User: The target is small ribosomal subunit protein bS16: MVVIRLARGGSKHRPFYNVIVTDSRSRRDGRFIERVGFYNPVANEKQERVRLNADRLNHWIAQGAQVSDSVAKLIKEQKAA

The starting binder is this antibody Fv: VH: QVQLVQSGAEVKKPGSSVKVSCKASGGSFSISRLSWVRQAPGQGLEWMGWILPIVDITNYAQKFQGRVIITADESSNTAYMELNSLKSEDTAVYYCAKQLSSGSGEDDDDDQLFALIWGQGTMVTVSS VL: DIVLTQTPLSLPVSLGDQASISCRSSQSAVDYYGKSLFHWYLQKPGQSPKLLIYKASNRASGVPDRFSGSGSGTDFTLKISRVEAEDLGVYFCSQIDGGLRATFGAGTKLELK

Predicted starting complex, target first:
């Protein structure tokens, strides 16, 4: 099954998350199909905190990808802005 | 527990439109796909399309493309199905059905994957 | 597109009989990781469909153990070990495709002789 979820990147003390399209059984930091954005929880004022590639996100959703709770929260935050 | 309550029966003339509502309670509305399925009298089930409310993305069956509009209102947890240019063969019970998701247990709890929980149905009669 | 063929379309029974309903899919219902996207629903007279069996063989909550589902790939079977009056109605098989679109079989009406 295909899911859109966060995958931890960055370093131990500077977390950074890729928003990835992957199979739900894959390891979170393993193989994935496509990167469709990122989430930088430690972004400063000059850095983008969230980026979602709407065209790619919508493509995968239209194909039946599930959206994880973490990614859904980011989508809701972007809509409320 | 998930419950879906639909609007009441409607009688329509050919060429008109109908808009059926489906209010969801229990579970998450925005991140679960909600489908519309119809059943003509004495016949089987015919999938019409789904919507994912959080992104307002739809997927329609080819048969209904151009005639069906599925929408959702996250503030009221309500989905809508509008069918245009009605014909007598559109006489059917119209169901909304929510796809079950593994949302709460996340990684390993896809056990009821994409199975449907159904509303009570809305009879739409199209007659001259 | 997926085509689901149910047999029989009508199944007359006496209470206490065993019943068996078959559903054949034109495409495998098992994904790359072995997950079954195949479900059974029961629609009792005057009611909406209710989930009976999910993922080919798992009983939904509240479903008695006289119901069992089996099969994989393209061939699926629903069995009722002893039919009771509350089991009468129409049974639909369903398969979900890669776009999460549902396909339904034509239905099997379980009815008294």
């Amino acid at each position: 099954m295909v899911v859109i979820r966060l995958a931890r990147g960055g370093s131990k003390h500077r977390p950074f998350y890729n928003v990835i399209v992957t199979d739900s059984r894959s390891r979170r930091d393993g193989r994935f199909i496509e990167r469709v954005g990122f989430y930088n929880p430690v972004a400063n004022e000059k850095q983008e905190r969230v980026r979602l590639n709407a065209d790619r996100l919508n493509h995968w959703i239209a194909q039946g990808a599930q959206v994880s709770d973490s990614v859904a929260k980011l989508i809701k935050e972007q809509k409320a802005a | 527990q998930v419950q879906l309550v639909q609007s009441g029966a409607e009688v329509k003339k050919p060429g008109s439109s109908v808009k059926v509502s489906c209010k969801a309670s229990g579970g998450s509305f925005s991140i679960s796909r909600l489908s519309w399925v119809r059943q003509a009298p004495g016949q089987g089930l015919e999938w019409m399309g789904w919507i994912l409310p959080i992104v307002d993305i739809t997927n329609y069956a080819q048969k209904f493309q151009g005639r069906v509009i599925i929408t959702a209102d996250e503030s009221s947890n309500t989905a809508y199905m509008e069918l245009n240019s009605l014909k007598s063969e559109d006489t059917a019970v119209y169901y909304c059905a929510k796809q079950l998701s593994s949302g709460s247990g996340e990684d390993d709890d896809d056990d009821q994957l994409f199975a449907l929980i159904w509303g009570q149905g809305t009879m739409v009669t199209v007659s001259s | 597109d997926i085509v689901l063929t149910q047999t029989p379309l009508s199944l007359p029974v006496s209470l206490g009989d065993q019943a068996s309903i078959s559903c054949r899919s034109s495409q495998s219902a098992v994904d790359y990781y072995g997950k079954s996207l195949f479900h059974w629903y029961l629609q009792k007279p005057g009611q909406s469909p209710k989930l009976l069996i999910y993922k080919a063989s798992n009983r939904a909550s509240g479903v008695p153990d006289r119901f069992s589902g089996s099969g994989s790939g393209t061939d699926f079977t629903l069995k009722i070990s002893r039919v009771e009056a509350e089991d009468l109605g129409v049974y639909f098989c369903s398969q979900i495709d890669g776009g999460l679109r549902a396909t339904f079989g034509a239905g099997t009406k379980l009815e008294l002789k």

Where do they meet?

Expert: The structures and effects on binding discussed here are a prediction model's presumably sensible estimates, not measurements. Numbering runs sequentially along each chain, with no antibody scheme.

In CDR-H2, heavy W50, L52, I54, V55 and I57 cover a helical surface around target I61, A62 and I75. Heavy R33 in CDR-H1 hydrogen-bonds to the backbone of target I61 and A65. CDR-H3 reaches target M1 and Q66, while the light chain meets target R25 and G64. This design is the first template, meaning the running best from which each candidate is made and against which it is judged.

User: What happens with heavy I54Y, heavy D107T and light K35D?

Expert: The calculation strongly disfavors this candidate, and cannot place it reliably. In the template, heavy I54 rests against target I75 and K76, with a backbone hydrogen bond to K79. Heavy D107 in CDR-H3 has no lasting contact, and light K35 in CDR-L1 sits near the similarly positive target R25. Reversing that charge looks sensible, but tyrosine may be too bulky at heavy 54; the effects cannot be separated.

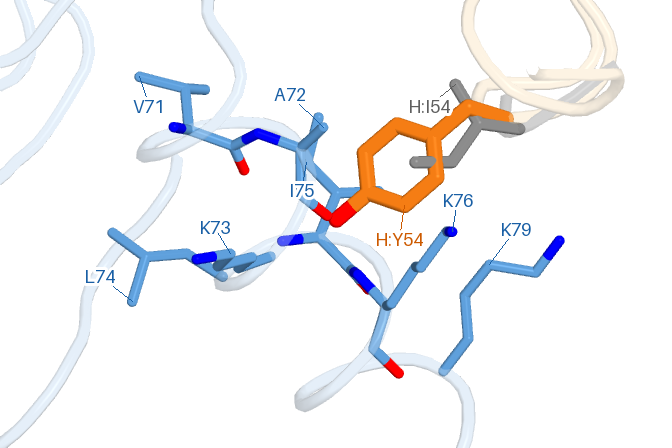
Heavy I54Y is overlaid on the template's pose near target I75, K76 and K79, with the old side chain gray, the new one orange and target residues blue. The close-ups each come from a single predicted structure, whose polar contacts are dashed; the text counts only contacts that most of the models share.

User: And heavy Q99E with heavy L113R?

Expert: That pair underperforms in silico. Within CDR-H3, position 99 has no stable contact either way, and R113 meets target M1 as leucine does. Light Y32 even gains contact with target D23, so the contacts leave the loss unexplained.

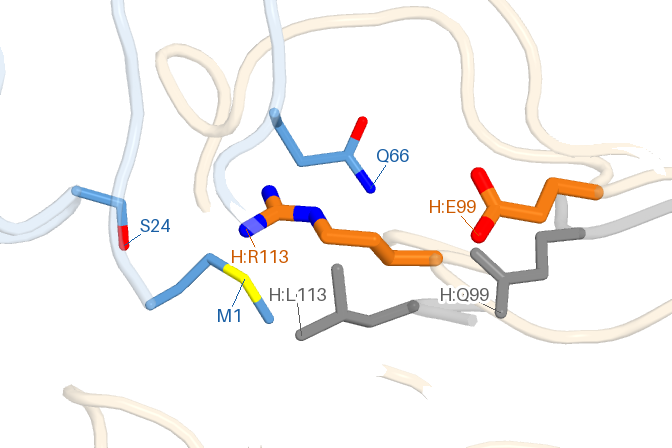
Heavy L113R and Q99E are shown with target M1, S24 and Q66.

User: How about heavy I57K and light D31S?

Expert: This is a much poorer predicted binder, with no dependable placement. Heavy I57 lies against target N58, I61 and A62, whereas light D31 in CDR-L1 has no regular partner. Putting a charge on that largely nonpolar patch is the likelier problem.

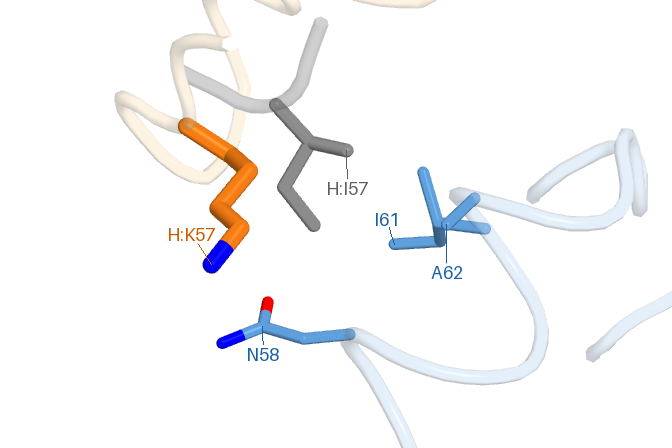
Heavy I57K appears beside target N58, I61 and A62.

User: What do heavy S102Y and D107L do?

Expert: They perform about the same in silico, so the template stays. In CDR-H3, S102 only grazes target Q66, while tyrosine lies against both M1 and Q66. Heavy L107 newly brushes target S24, and heavy E106 gains a salt bridge to target R28. Added contacts need not improve a prediction.

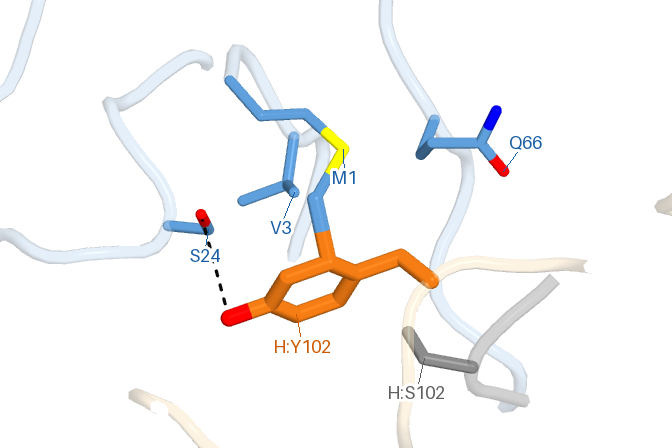
Heavy S102Y is drawn with target M1, V3, S24 and Q66.

User: What about heavy V55L with I57D?

Expert: The candidate underperforms badly in silico, and its position is uncertain. Heavy V55 normally touches target I61 and I75, next to the patch under heavy I57. Burying aspartate there would probably be costly because its charge must shed water, and the larger leucine may add crowding.

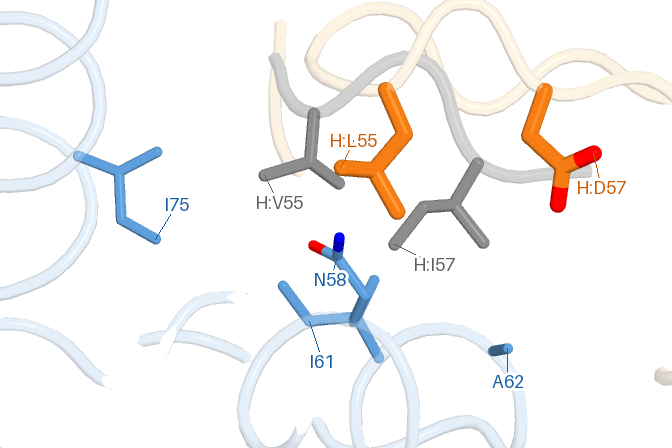
Heavy V55L and I57D are shown near target N58, I61, A62 and I75.

User: And heavy R33I plus D110G?

Expert: They are heavily disfavored by the calculation, which finds no convincing complex. Isoleucine cannot reproduce the side-chain hydrogen bonds from heavy R33 to the backbone of target I61 and A65. Heavy D110 only skims target M1, although glycine could also loosen CDR-H3.

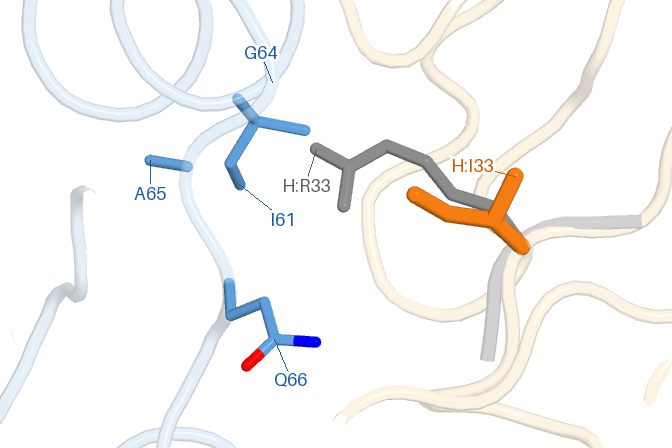
Heavy R33I is overlaid on the template's pose beside target I61, G64, A65 and Q66.

User: How do heavy W50E, I57T and S102N fare?

Expert: They make a far poorer predicted binder whose contacts cannot be trusted. Heavy W50 covers target A62 in the template, alongside heavy I57, while heavy S102 is marginal at target Q66. Glutamate and threonine make the CDR-H2 face smaller and more polar, plausibly a poor match for this greasy surface.

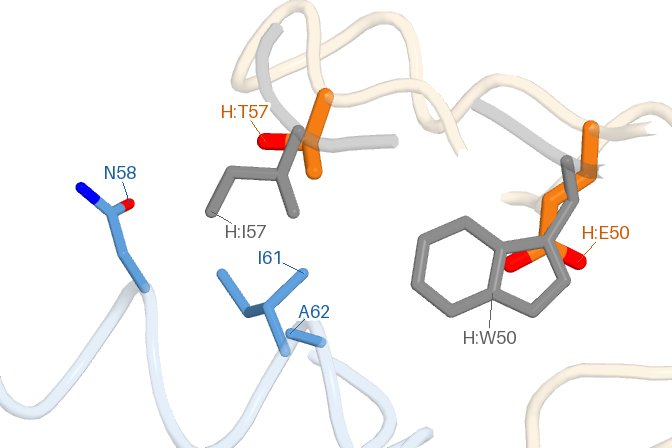
Heavy I57T and W50E appear with target N58, I61 and A62.

User: What about heavy I57V and L113P?

Expert: This candidate outperforms the template in silico and replaces it. Valine keeps isoleucine's contacts with target N58, I61 and A62, remaining branched and nonpolar while one carbon smaller. Proline gives up leucine's contact with target M1 but may stiffen CDR-H3. Either substitution could account for the gain.

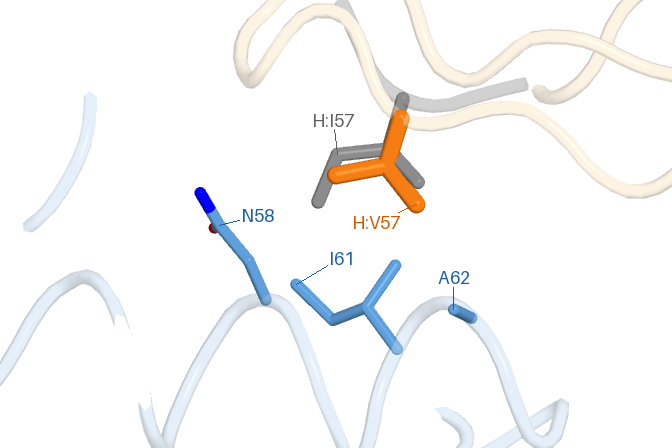
Heavy I57V is drawn against target N58, I61 and A62.

User: What comes of heavy V55M with S104K?

Expert: The calculation disfavors them by a wide margin. Heavy V55 contacts target I61 and I75, but methionine meets L57 instead. In CDR-H3, lysine loses serine's faint contact with target D69. The longer methionine may fit poorly where valine bridges the two isoleucines.

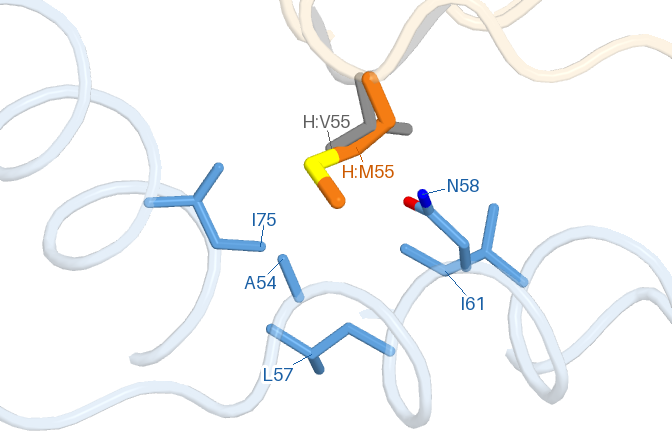
Heavy V55M is shown among target L57, I61 and I75.

User: And heavy I54W with light I96W?

Expert: They underperform severely in silico, leaving no credible docking. Heavy I54 sits against target I75 and K76, while light I96 in CDR-L3 has no consistent target contact. As with tyrosine, a large ring may not fit at heavy 54, though the other tryptophan could disturb the antibody itself.

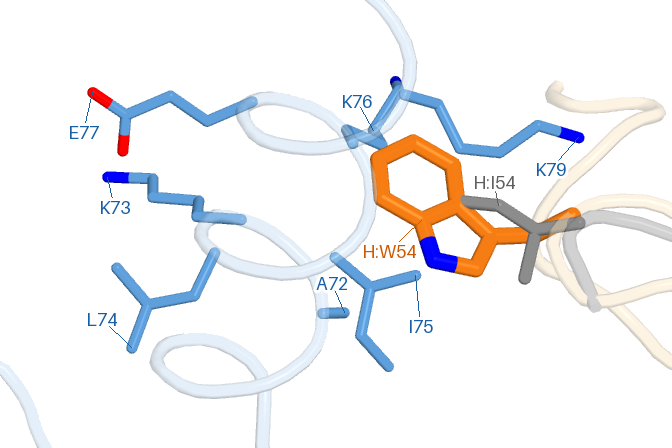
Heavy I54W is overlaid on the template's pose near target I75, K76 and K79.

User: How about heavy V57Y and light G98D?

Expert: This is a much poorer predicted binder, without a reliable arrangement. Heavy V57 fits against target N58, I61 and A62, where tyrosine may be too large. Light G98 in CDR-L3 lightly brushes target Q63 and G64, and the share owed to aspartate there is unknown.

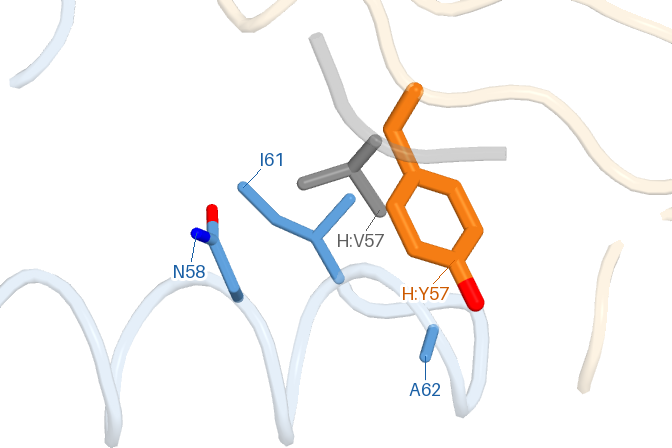
Heavy V57Y appears beside target N58, I61 and A62.

User: What do heavy I31L and light L100F give?

Expert: The pair is strongly disfavored by the calculation. Heavy 31 in CDR-H1 contacts target A72 either way. Light L100 in CDR-L3 meets target G64, and phenylalanine extends that to M1 and Q66. These contacts do not account for the drop.

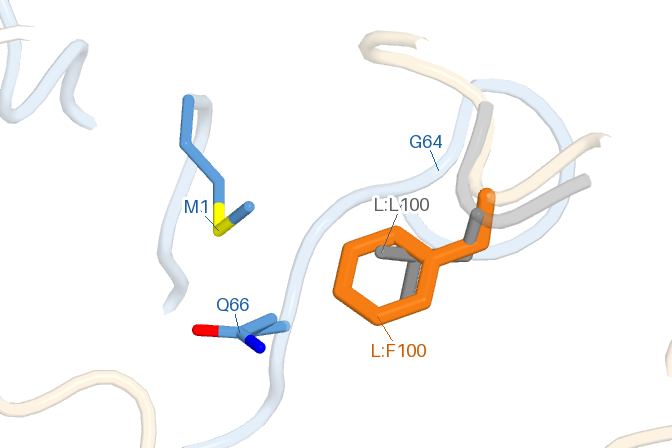
Light L100F is drawn with target M1, G64 and Q66.

User: And heavy V57I, E106D and F114G?

Expert: The candidate underperforms in silico. Restored isoleucine touches the same target residues as valine. In CDR-H3, D106 grazes target R28 where E106 has no steady partner, and heavy P113 gains target M1. Glycine, however, loses the contact of heavy F114 with target Q66, and that missing ring may contribute to the decline.

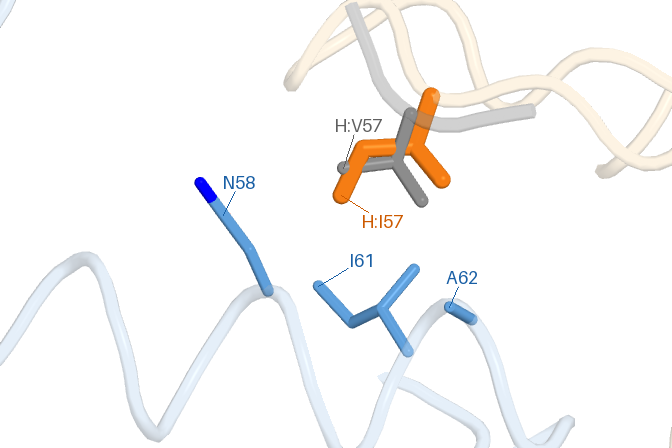
Heavy V57I is shown with target N58, I61 and A62.

User: What about heavy R33K with P53H?

Expert: They give a far poorer predicted binder, with its placement unresolved. Lysine keeps the charge but lacks the broad guanidinium group that lets heavy R33 bond to the backbone of target I61 and A65. Heavy P53 only skims target K79, yet replacing it could reshape CDR-H2.

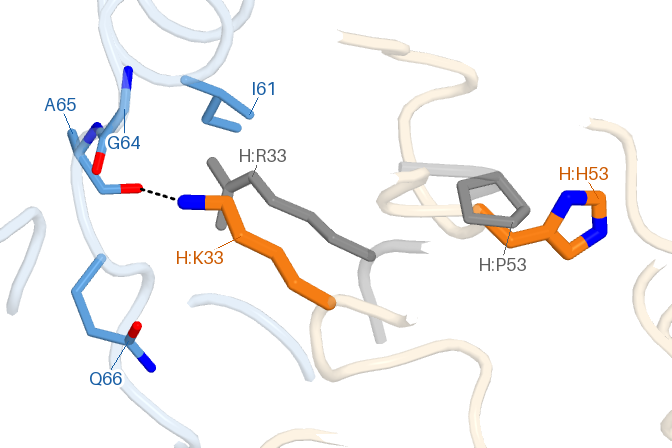
Heavy R33K and P53H appear with target I61, G64, A65 and Q66.

User: How do heavy R33S and L52M fare?

Expert: They are disfavored by the calculation. Serine loses arginine's bonds to the target backbone, while methionine keeps leucine's contact with target I61. New hydrogen bonds join heavy Q99 to target Q66 and the heavy S104 backbone to target D69. These may cushion the loss, which is milder than in the other heavy R33 candidates, so a modelled complex can form without arginine.

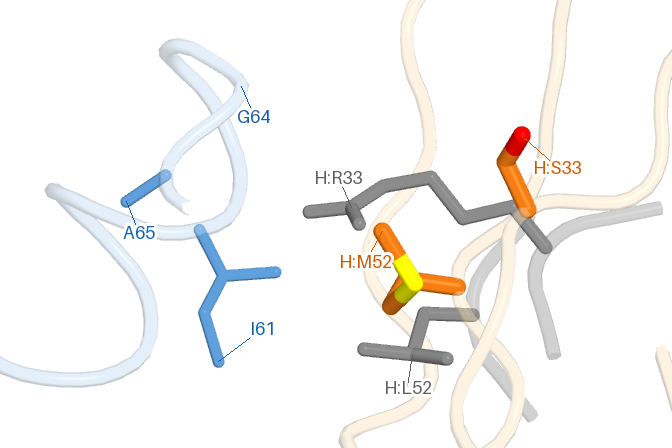
Heavy R33S and L52M are drawn near target I61, G64 and A65.

User: What happens with heavy D108E and light G98E?

Expert: The calculation favors this candidate, which becomes the template. Heavy 108 in CDR-H3 has no persistent contact before or after, and light E98 only brushes target Q63 and G64, as glycine does. Light Y32 in CDR-L1 gains contact with target R25, but the cause of the improvement is unclear. An acidic residue at light 98 is evidently tolerable, which casts more suspicion on heavy V57Y in the earlier pairing.

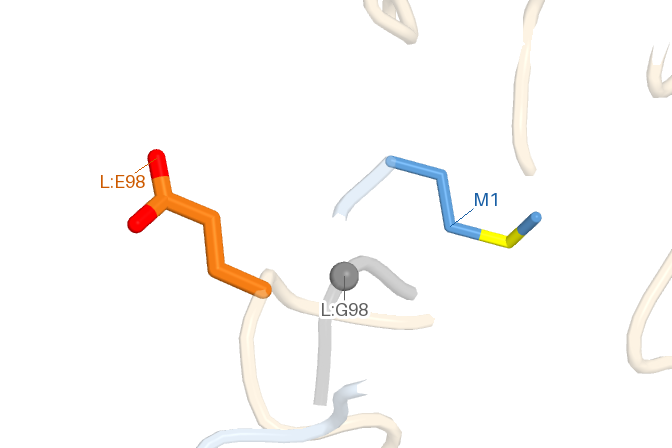
Light G98E is shown with target M1.

User: And heavy S32N, heavy D109E and light L100S?

Expert: This is a better predicted binder and becomes the template. Neither heavy 32 in CDR-H1 nor heavy 109 in CDR-H3 holds a target contact, before or after. Light L100 simply rests on target G64, whereas serine hydrogen-bonds to the G64 backbone and to Q66. A small hydroxyl plausibly suits this polar loop, though its effect is not isolated.

Elsewhere, heavy I31 regains contact with target A72, and heavy E106 bonds to the backbone of target L6. Light Y32 trades target R25 for V3.

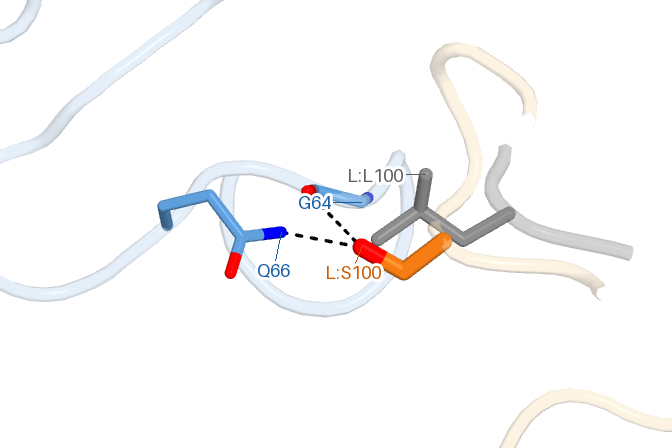
Light L100S appears beside target G64 and Q66.

User: Which design comes out best overall?

Expert: The current template, a far better predicted binder than the start, with a confidently modelled interface: VH: QVQLVQSGAEVKKPGSSVKVSCKASGGSFSINRLSWVRQAPGQGLEWMGWILPIVDVTNYAQKFQGRVIITADESSNTAYMELNSLKSEDTAVYYCAKQLSSGSGEDEEDDQPFALIWGQGTMVTVSS VL: DIVLTQTPLSLPVSLGDQASISCRSSQSAVDYYGKSLFHWYLQKPGQSPKLLIYKASNRASGVPDRFSGSGSGTDFTLKISRVEAEDLGVYFCSQIDEGSRATFGAGTKLELK

It carries heavy S32N, I57V, D108E, D109E and L113P, plus light G98E and L100S.

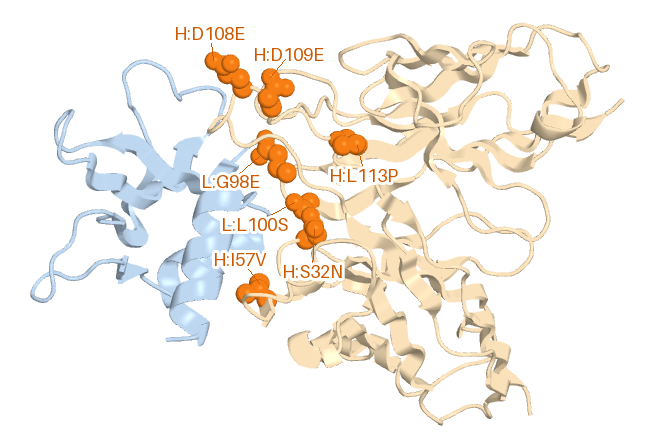
The whole complex shows the target in pale blue and the binder in pale orange, with side chains that differ from the start as orange spheres.

User: What does this target want from a binder?

Expert: The predictions favor a nonpolar face over target I61, A62 and I75, built from heavy W50 and L52 and the compact, branched I54, V55 and V57. Around it, they favor side chains that hydrogen-bond to the target backbone: heavy R33 to I61 and A65, heavy N59 to A62, and light S100 to G64.

At the rim, the best model pairs acids with target bases, heavy framework E74 with K79 and light E98 with R25. Heavy E106 hydrogen-bonds to target L6, S68 and S70. Aromatic rings also have a place there, with heavy F114 over target M1 and Q66 and light Y32 against target V3, S24 and R27.

Because the substitutions come in groups, lessons about single positions remain inferences. The predictions argue against charged, polar or bulky residues at heavy 57, large rings at heavy 54, longer side chains at heavy 55, and giving up heavy R33, W50 or F114. They favor keeping the nonpolar center close to its original shape while refining the polar contacts around it.